# A nanobody interface on a DUF433 domain-containing protein

The target was a bacterial DUF433 domain-containing protein, and the binder was a nanobody. Residues are numbered sequentially along each chain, not by an antibody scheme.

Target sequence: MSGKSKVIRDPKILGGKPIIAGTRIPVRLILDHLAEGYMPEEIIFEYPVLTRADIKTAMRFASRAVAQIENGR

Starting nanobody: QVQLQESGGGLVQAGGSLRLSCAASGTDLSGHDMGWYRQAPGKQREWVAGISSDGSTAYADFVKGRFTISRDNAKNTVFLQMNSLKPEDTAVYYCNRPRRLGSPSEDPWGKGTQVTVSS

Computed backbone of the complex, before any changes:
Amino acid sequence: MSGKSKVIRDPKILGGKPIIAGTRIPVRLILDHLAEGYMPEEIIFEYPVLTRADIKTAMRFASRAVAQIENGR
Amino acid sequence: QVQLQESGGGLVQAGGSLRLSCAASGTDLSGHDMGWYRQAPGKQREWVAGISSDGSTAYADFVKGRFTISRDNAKNTVFLQMNSLKPEDTAVYYCNRPRRLGSPSEDPWGKGTQVTVSS
Repeated sequence: MSGKSKVIRDPKILGGKPIIAGTRIPVRLILDHLAEGYMPEEIIFEYPVLTRADIKTAMRFASRAVAQIENGR
Repeated sequence: QVQLQESGGGLVQAGGSLRLSCAASGTDLSGHDMGWYRQAPGKQREWVAGISSDGSTAYADFVKGRFTISRDNAKNTVFLQMNSLKPEDTAVYYCNRPRRLGSPSEDPWGKGTQVTVSS
């Protein structure tokens, strides 16, 4: 079972932008909602395909992206 | 033109209960998701609860089982039953359709209904 939340890129979906696997929801959509003060429960209410694990996954993806910038990547 | 009218607020002691109503005119609420929001003085409006067109519900974490959202499509009305009220729940309460980021709201906010919880 690959029920673990993860980020993927699929060229057929949004031109390969990072999305939550099993959905068409880009990571940036989740992060932008969080930045505007939406609660995880509110985001999931608006996008029921998402889980609380997906919200954490999106945040961790952003943290890793920042780490890459810090390391000159 | 869509209009939303909130009612049922008032002054209540901590631990008390209130039932809020949200009556809509100019639109049929059946087929639409609805939400309750609140705004305390000096704070941003925050989501409290949502109910989908099929009756599925969701709540902000701070509700912790104290509030129940419901709908009566025949009366074109949404309700919020608030139990075990705390002073922190003091706010003006509003209903509206959920607002996805980047989608302009087409529904104006109503005047809201004041809930004041004394300690």

Every structure and every ranking discussed here was computed, the rankings being derived from scores on predicted interfaces; nothing was measured.

## CDR2 position 56 and CDR3 position 101

Trial 1 combined three mutations in the nanobody: S to R at position 56, A to G at position 58 and L to Y at position 101. Relative to the starting design, the triple mutant was predicted to interact more strongly with the target, and it became the reference. In CDR2, S56 had only grazed target F45, whereas R56 hydrogen-bonded through its side chain to the F45 backbone and lay against F45 and P48. G58 gave up most of A58's contact with F45. In CDR3, L101 had packed on target D32, H33 and E36; Y101 kept D32 and H33 and added a hydrogen bond to D32. The gain probably owed something to polar groups that serine and leucine could not supply in the same way, although the three mutations were not separated.

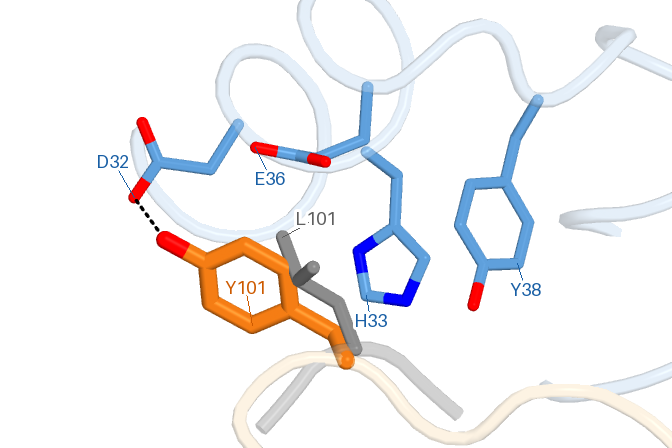
Close-up of L101Y in trial 1, with the old side chain in gray, the new one in orange and target residues D32, H33, E36 and Y38 in blue. The close-ups each come from a single predicted structure, whose polar contacts are dashed; the text follows the consensus of the predictions, so the two can differ.

Trial 2 changed two nearby CDR3 residues, R to Y at position 99 and Y to H at position 101. With both applied, binding to the target was presumably reduced, and the reference stood. R99 had reached the E36 backbone with its side chain and packed on target Y38; Y99 kept the Y38 contact and the hydrogen bond from its own backbone, but not the link to E36. H101 held no lasting contact, where Y101 had engaged D32 and H33. The smaller imidazole ring probably could not replace the phenol, though the change at 99 may have contributed.

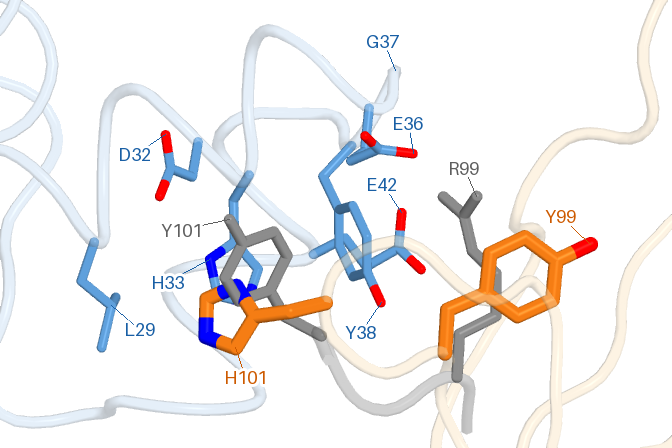
Close-up of R99Y and Y101H in trial 2, with target residues L29, D32, H33, E36, G37, Y38 and E42.

Trial 3 paired R to V at position 56 with Y to Q at position 101. Relative to the reference, this variant was predicted to bind far worse, and it was not carried forward. The model no longer placed the nanobody with confidence, so no new contacts can be described. What was at stake is clear: the side-chain hydrogen bond from R56 to the F45 backbone, and the contacts of Y101 with D32 and H33. Valine has no polar group and glutamine no ring, which may be why neither set survived.

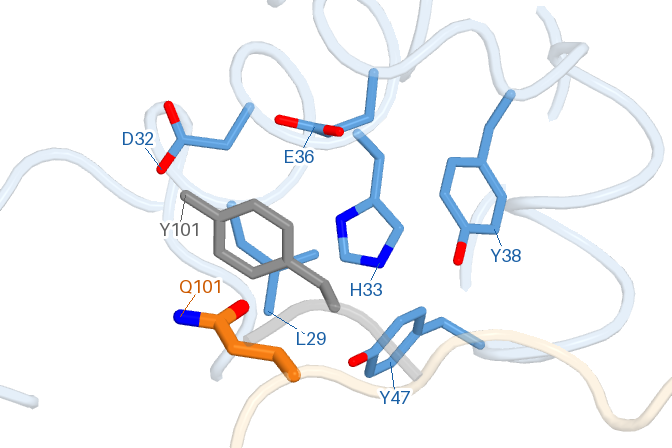
Close-up of Y101Q in trial 3, with target residues L29, D32, H33, E36, Y38 and Y47.

Trial 4 carried P to Y at position 98 and Y to E at position 101. The binder was likely looser than the reference, which was retained. Y98 made more contact than P98 had, packing on target E42, F45 and E46. E101, however, had no steady partner, and R99 lost its packing on Y38. Placing a negative charge near the acids D32 and E36 was probably unfavourable, and the added contact at 98 did not make up the difference.

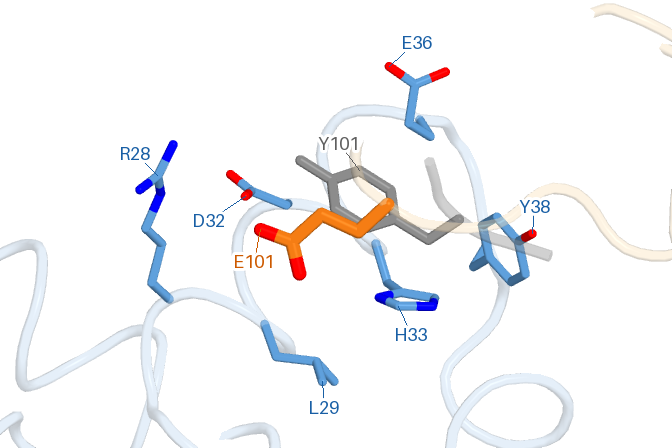
Close-up of Y101E in trial 4, with target residues R28, L29, D32, H33, E36 and Y38.

## The base of CDR2 and the CDR3 residues near Y38

Trial 5 introduced two large aromatic residues into CDR2, G to Y at position 50 and R to W at position 56. Relative to the reference, these mutations made the predicted interaction much weaker, and the reference was unchanged. G50 had only brushed F45, while R56 had bonded to the F45 backbone and packed on F45 and P48. The variant gave no reliable pose. Bulk at a position occupied by glycine, together with the loss of the arginine's charge, may have disturbed this side of the interface.

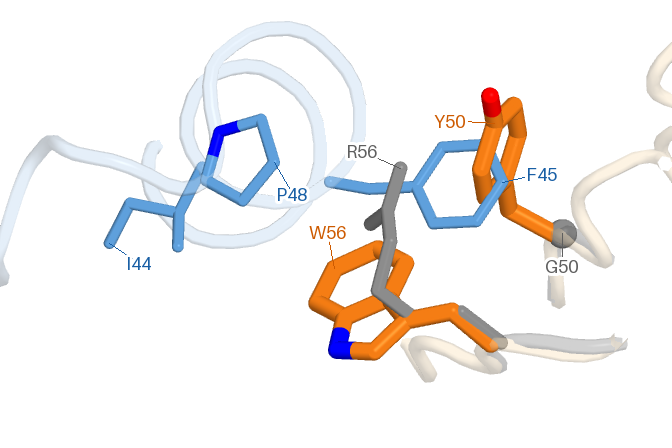
Close-up of G50Y and R56W in trial 5, the variant laid onto the earlier design's pose, with target residues I44, F45 and P48.

Trial 6 joined Y to R at position 59, at the end of CDR2, with R to Y at position 99. Binding to the target was presumably reduced with this pair, and the reference remained in place. R59 found no steady partner, Y59 having made only slight contact with E41. Y99 packed on target H33, E36 and Y38, a broader surface than R99 had covered, and binder Y37 gained a hydrogen bond to E42. Against this, R56 lost P48, A60 lost M39 and Y101 lost H33. A tyrosine at 99 lacks arginine's positive charge, a plausible handicap beside an acidic surface.

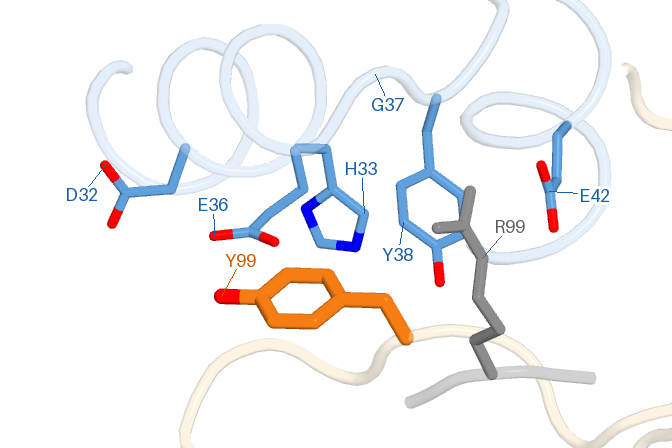
Close-up of R99Y in trial 6, with target residues D32, H33, E36, G37, Y38 and E42.

Trial 7 replaced both arginines, R to P at position 56 and R to L at position 99. The double mutant was predicted to bind far worse than the reference and was set aside. The two side chains had bonded to the target backbone at F45 and E36 respectively, and no trustworthy arrangement was predicted without them. Neither proline nor leucine has a polar side chain with which to restore those bonds, which is the likeliest reading of the result.

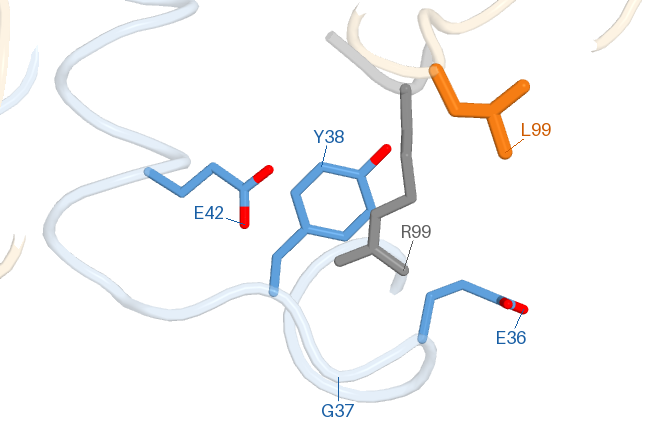
Close-up of R99L in trial 7, with target residues E36, G37, Y38 and E42.

Trial 8 made three substitutions: G to I at position 50, P to L at position 98 and Y to L at position 101. The binder was likely much looser than the reference, which stayed as it was. G50 and P98 had each only skimmed F45, whereas Y101 had bonded to D32 and packed on D32 and H33. The predicted complex was too uncertain to show what replaced them. Leucine at 101 removed the phenol group, a probable cost, but the three changes cannot be told apart.

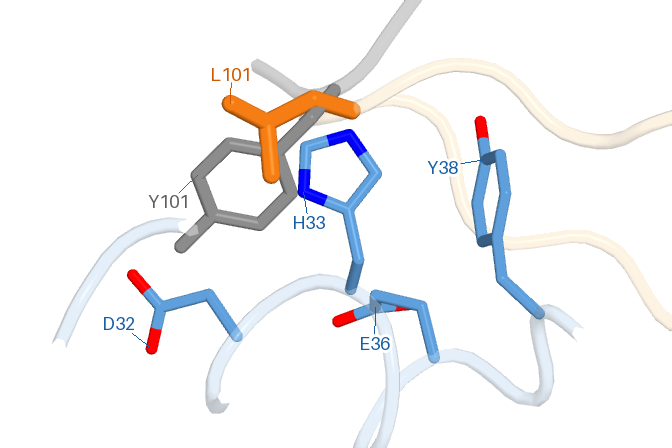
Close-up of Y101L in trial 8, with target residues D32, H33, E36 and Y38.

## CDR3 beside F45, and positions away from the target

Trial 9 joined P to V at position 98 with D to L at position 107. Relative to the reference, the pair made the predicted interaction stronger, and the variant became the new reference. V98 packed on target F45, which P98 had scarcely met, and framework W47 gained contact with M39. Position 107 had no steady target contact before or after. A small hydrophobic side chain suits an aromatic neighbour such as F45, though the share due to L107 is unknown.

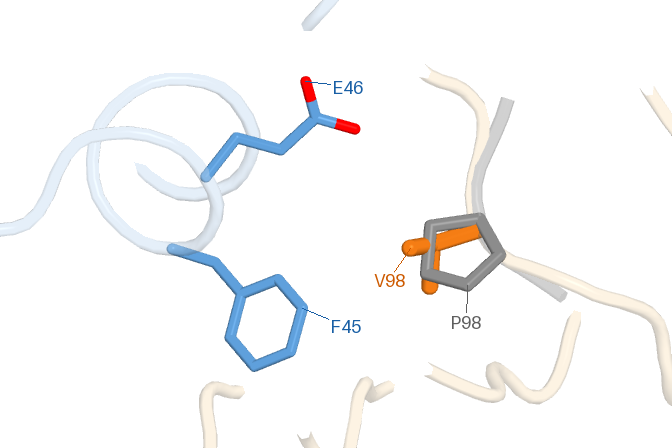
Close-up of P98V in trial 9, with target residues F45 and E46.

Trial 10 changed D to T at position 28 in CDR1 and E to L at position 106 in CDR3. With these applied, binding to the target was presumably enhanced, and they were carried forward in a new reference. None of the old or new side chains made a steady contact with the target, so the interface does not explain the improvement. Both mutations removed a negative charge, which may have helped against a target surface rich in acids.

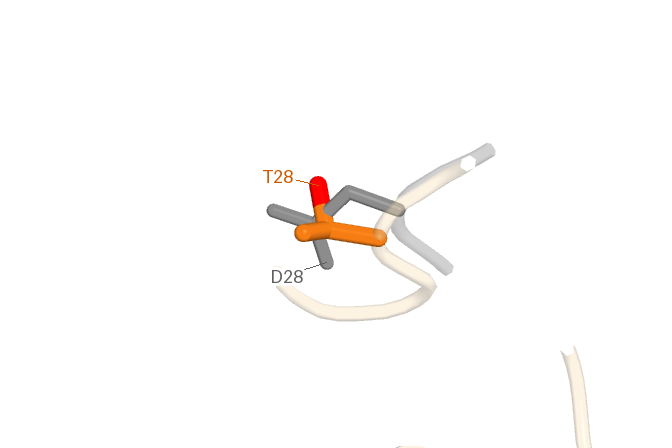
Close-up of D28T in trial 10, where no target residue is close enough to be drawn.

## CDR2 around F45 and CDR3 around D32 and Y38

Trial 11 tested D to G at position 54 with Y to P at position 101. The variant was predicted to bind less well than the reference, which was kept. Position 54 touched nothing on the target in either form. In the current reference, Y101 packed on D32, H33, E36 and Y38 and hydrogen-bonded to Y38 through its backbone; P101 retained only the packing on H33 and Y38. Proline is smaller and has no aromatic ring, which probably accounts for the narrower contact.

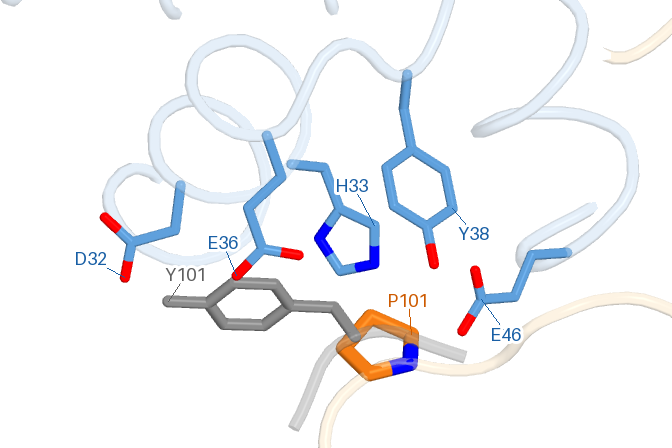
Close-up of Y101P in trial 11, with target residues D32, H33, E36, Y38 and E46.

Trial 12 altered adjacent CDR2 residues, I to E at position 51 and S to F at position 52. The binder was likely far looser than the reference, and neither mutation was adopted. F52 packed on F45, where S52 had made only light contact, while E51 touched F45 as slightly as I51 had. The listed contacts therefore do not account for the fall. A charge replacing a hydrophobic residue at 51 may have been poorly tolerated.

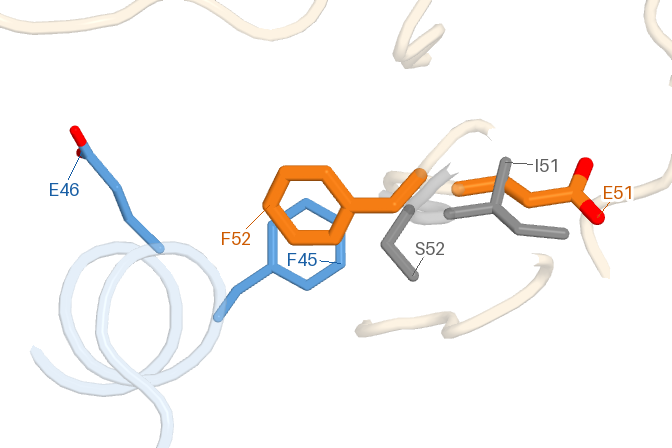
Close-up of I51E and S52F in trial 12, with target residues F45 and E46.

Trial 13 combined G to I at position 50, R to W at position 56 and Y to L at position 101. Relative to the reference, the three together made the predicted interaction much weaker, and the reference held. R56 had bonded to the F45 backbone and packed on P48, and Y101 had covered D32, H33, E36 and Y38. With all three residues replaced, the predicted pose became unreliable. The loss of arginine's charge and tyrosine's phenol is a reasonable, though unseparated, explanation.

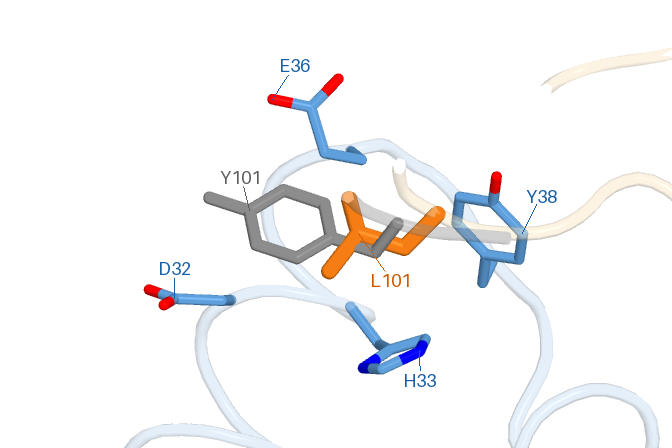
Close-up of Y101L in trial 13, with target residues D32, H33, E36 and Y38.

Trial 14 placed R to L at position 56 alongside Y to D at position 101. Binding to the target was presumably much reduced, and the reference was not replaced. Once again the prediction offered no dependable pose, so the fate of the R56 bond to F45 and of the Y101 contacts could not be followed. Aspartate at 101 would bring a negative charge towards D32 and E36, a likely source of repulsion.

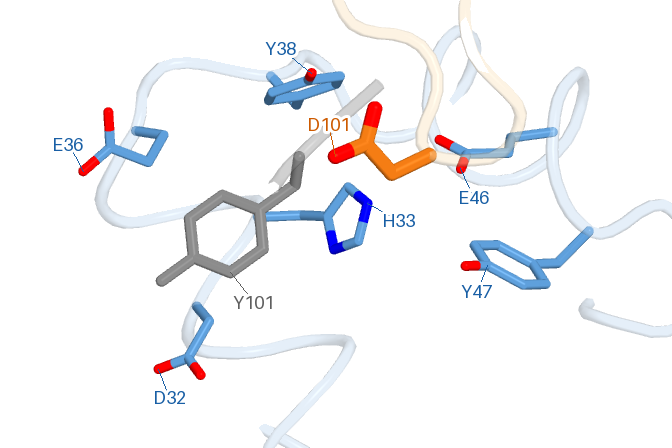
Close-up of Y101D in trial 14, the variant laid onto the earlier design's pose, with target residues D32, H33, E36, Y38, E46 and Y47.

Trial 15 brought together G to N at position 50, Y to E at position 59 and Y to F at position 101. The variant was predicted to bind far worse than the reference and was dropped. F101 preserved every listed contact of Y101, including the backbone hydrogen bond to Y38. N50 gained packing on F45, but W47 and V98 both lost theirs, and R56 lost P48. E59 still only grazed E41, and setting acid beside acid there was probably unhelpful.

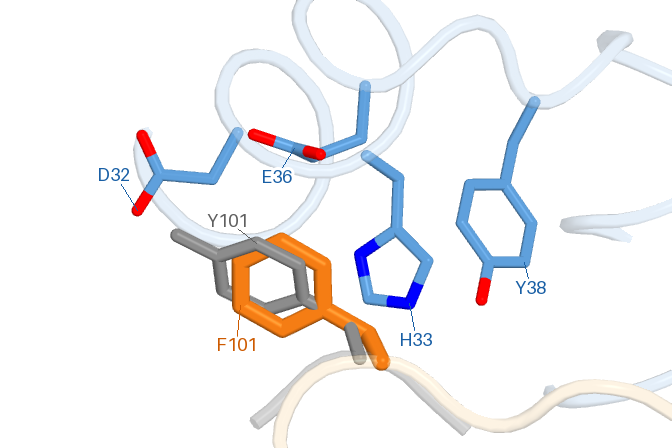
Close-up of Y101F in trial 15, with target residues D32, H33, E36 and Y38.

Trial 16 carried S to T at position 52, D to G at position 54 and L to D at position 107, the last restoring the starting residue. The binder was likely much looser than the reference, which persisted. T52 packed on F45 more fully than S52, and positions 54 and 107 remained clear of the target. Elsewhere, the D61 backbone lost its hydrogen bond to E41 and Y101 its packing on Y38. These losses fit the direction of the result, but do not show which mutation caused it.

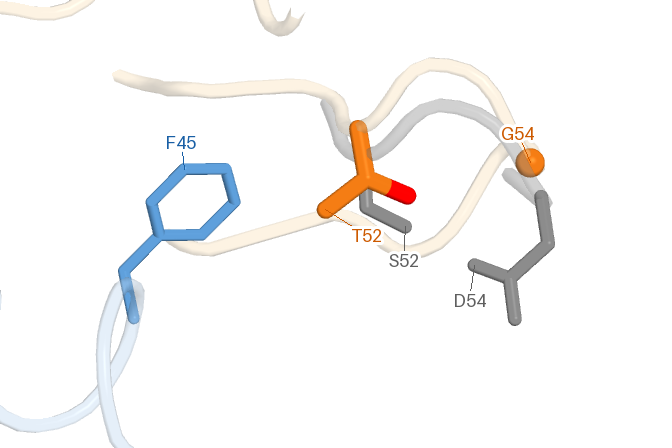
Close-up of S52T and D54G in trial 16, with target residue F45.

Trial 17 changed R to F at position 99 and Y to E at position 101. Relative to the reference, the pair made the predicted interaction much weaker, and the reference was left intact. R99 had packed on Y38 and formed a salt bridge with E42; F99 made only faint contact with Y38 and E46. E101 lost the whole Y101 contact set and merely skirted L29 and Y47. Replacing a positive residue with a neutral one and adding an acid probably both ran against the target's negative charge.

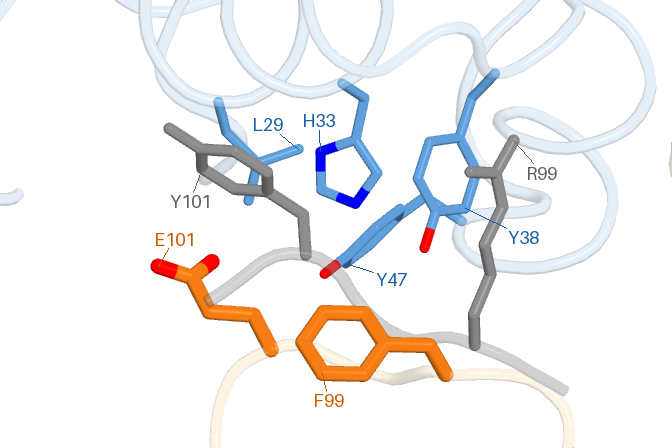
Close-up of R99F and Y101E in trial 17, the old binder laid onto the new pose, with target residues L29, H33, Y38 and Y47.

## The best design

The best design was the variant from trial 10. It carried S56R, A58G and L101Y from trial 1, P98V and D107L from trial 9, and D28T and E106L. It was predicted to bind far better than the starting nanobody, with moderate confidence in its modelled interface.

Best design: QVQLQESGGGLVQAGGSLRLSCAASGTTLSGHDMGWYRQAPGKQREWVAGISSDGRTGYADFVKGRFTISRDNAKNTVFLQMNSLKPEDTAVYYCNRVRRYGSPSLLPWGKGTQVTVSS

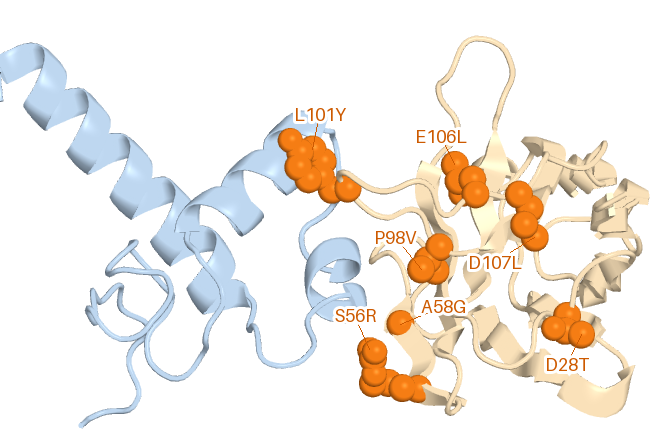
The whole final complex, with the target in pale blue, the binder in pale orange and the side chains that differ from the start as orange spheres.

## What this target wants from a binder

The predictions favoured a nanobody that set positive and aromatic side chains against an acidic surface with hydrophobic patches. At position 101, tyrosine spanned D32, H33, E36 and Y38. Leucine, histidine, glutamine, glutamate, aspartate, proline and phenylalanine all appeared in weaker predicted designs, always with other changes. Acids there were especially hard to justify beside D32 and E36, and phenylalanine showed that keeping the contacts did not guarantee a good ranking.

Arginine was favoured at position 56, where its side chain bonded to the F45 backbone; designs with valine, tryptophan, proline or leucine fell far behind, though never as single mutants. Arginine also suited position 99, near Y38 and E42, better than the tyrosine, leucine or phenylalanine tried in combination. R100, never varied, paired with E46 in the best design.

Around F45 and M39, the interface relied on hydrophobic contact from W47, A60, F62 and V98. Valine at 98 came with a predicted gain, but extra packing on F45 from positions 50, 52 or 98 did not rescue other designs. Larger residues at glycine 50 are best avoided, with the caution that they too were never tested alone. D61 is a mixed case, bridging to R52 while lying close to E41.

Finally, removing acids at 28, 106 and 107 accompanied predicted gains without direct contact, so the predictions favour less negative charge on the binder even away from the interface, for reasons the contacts leave open.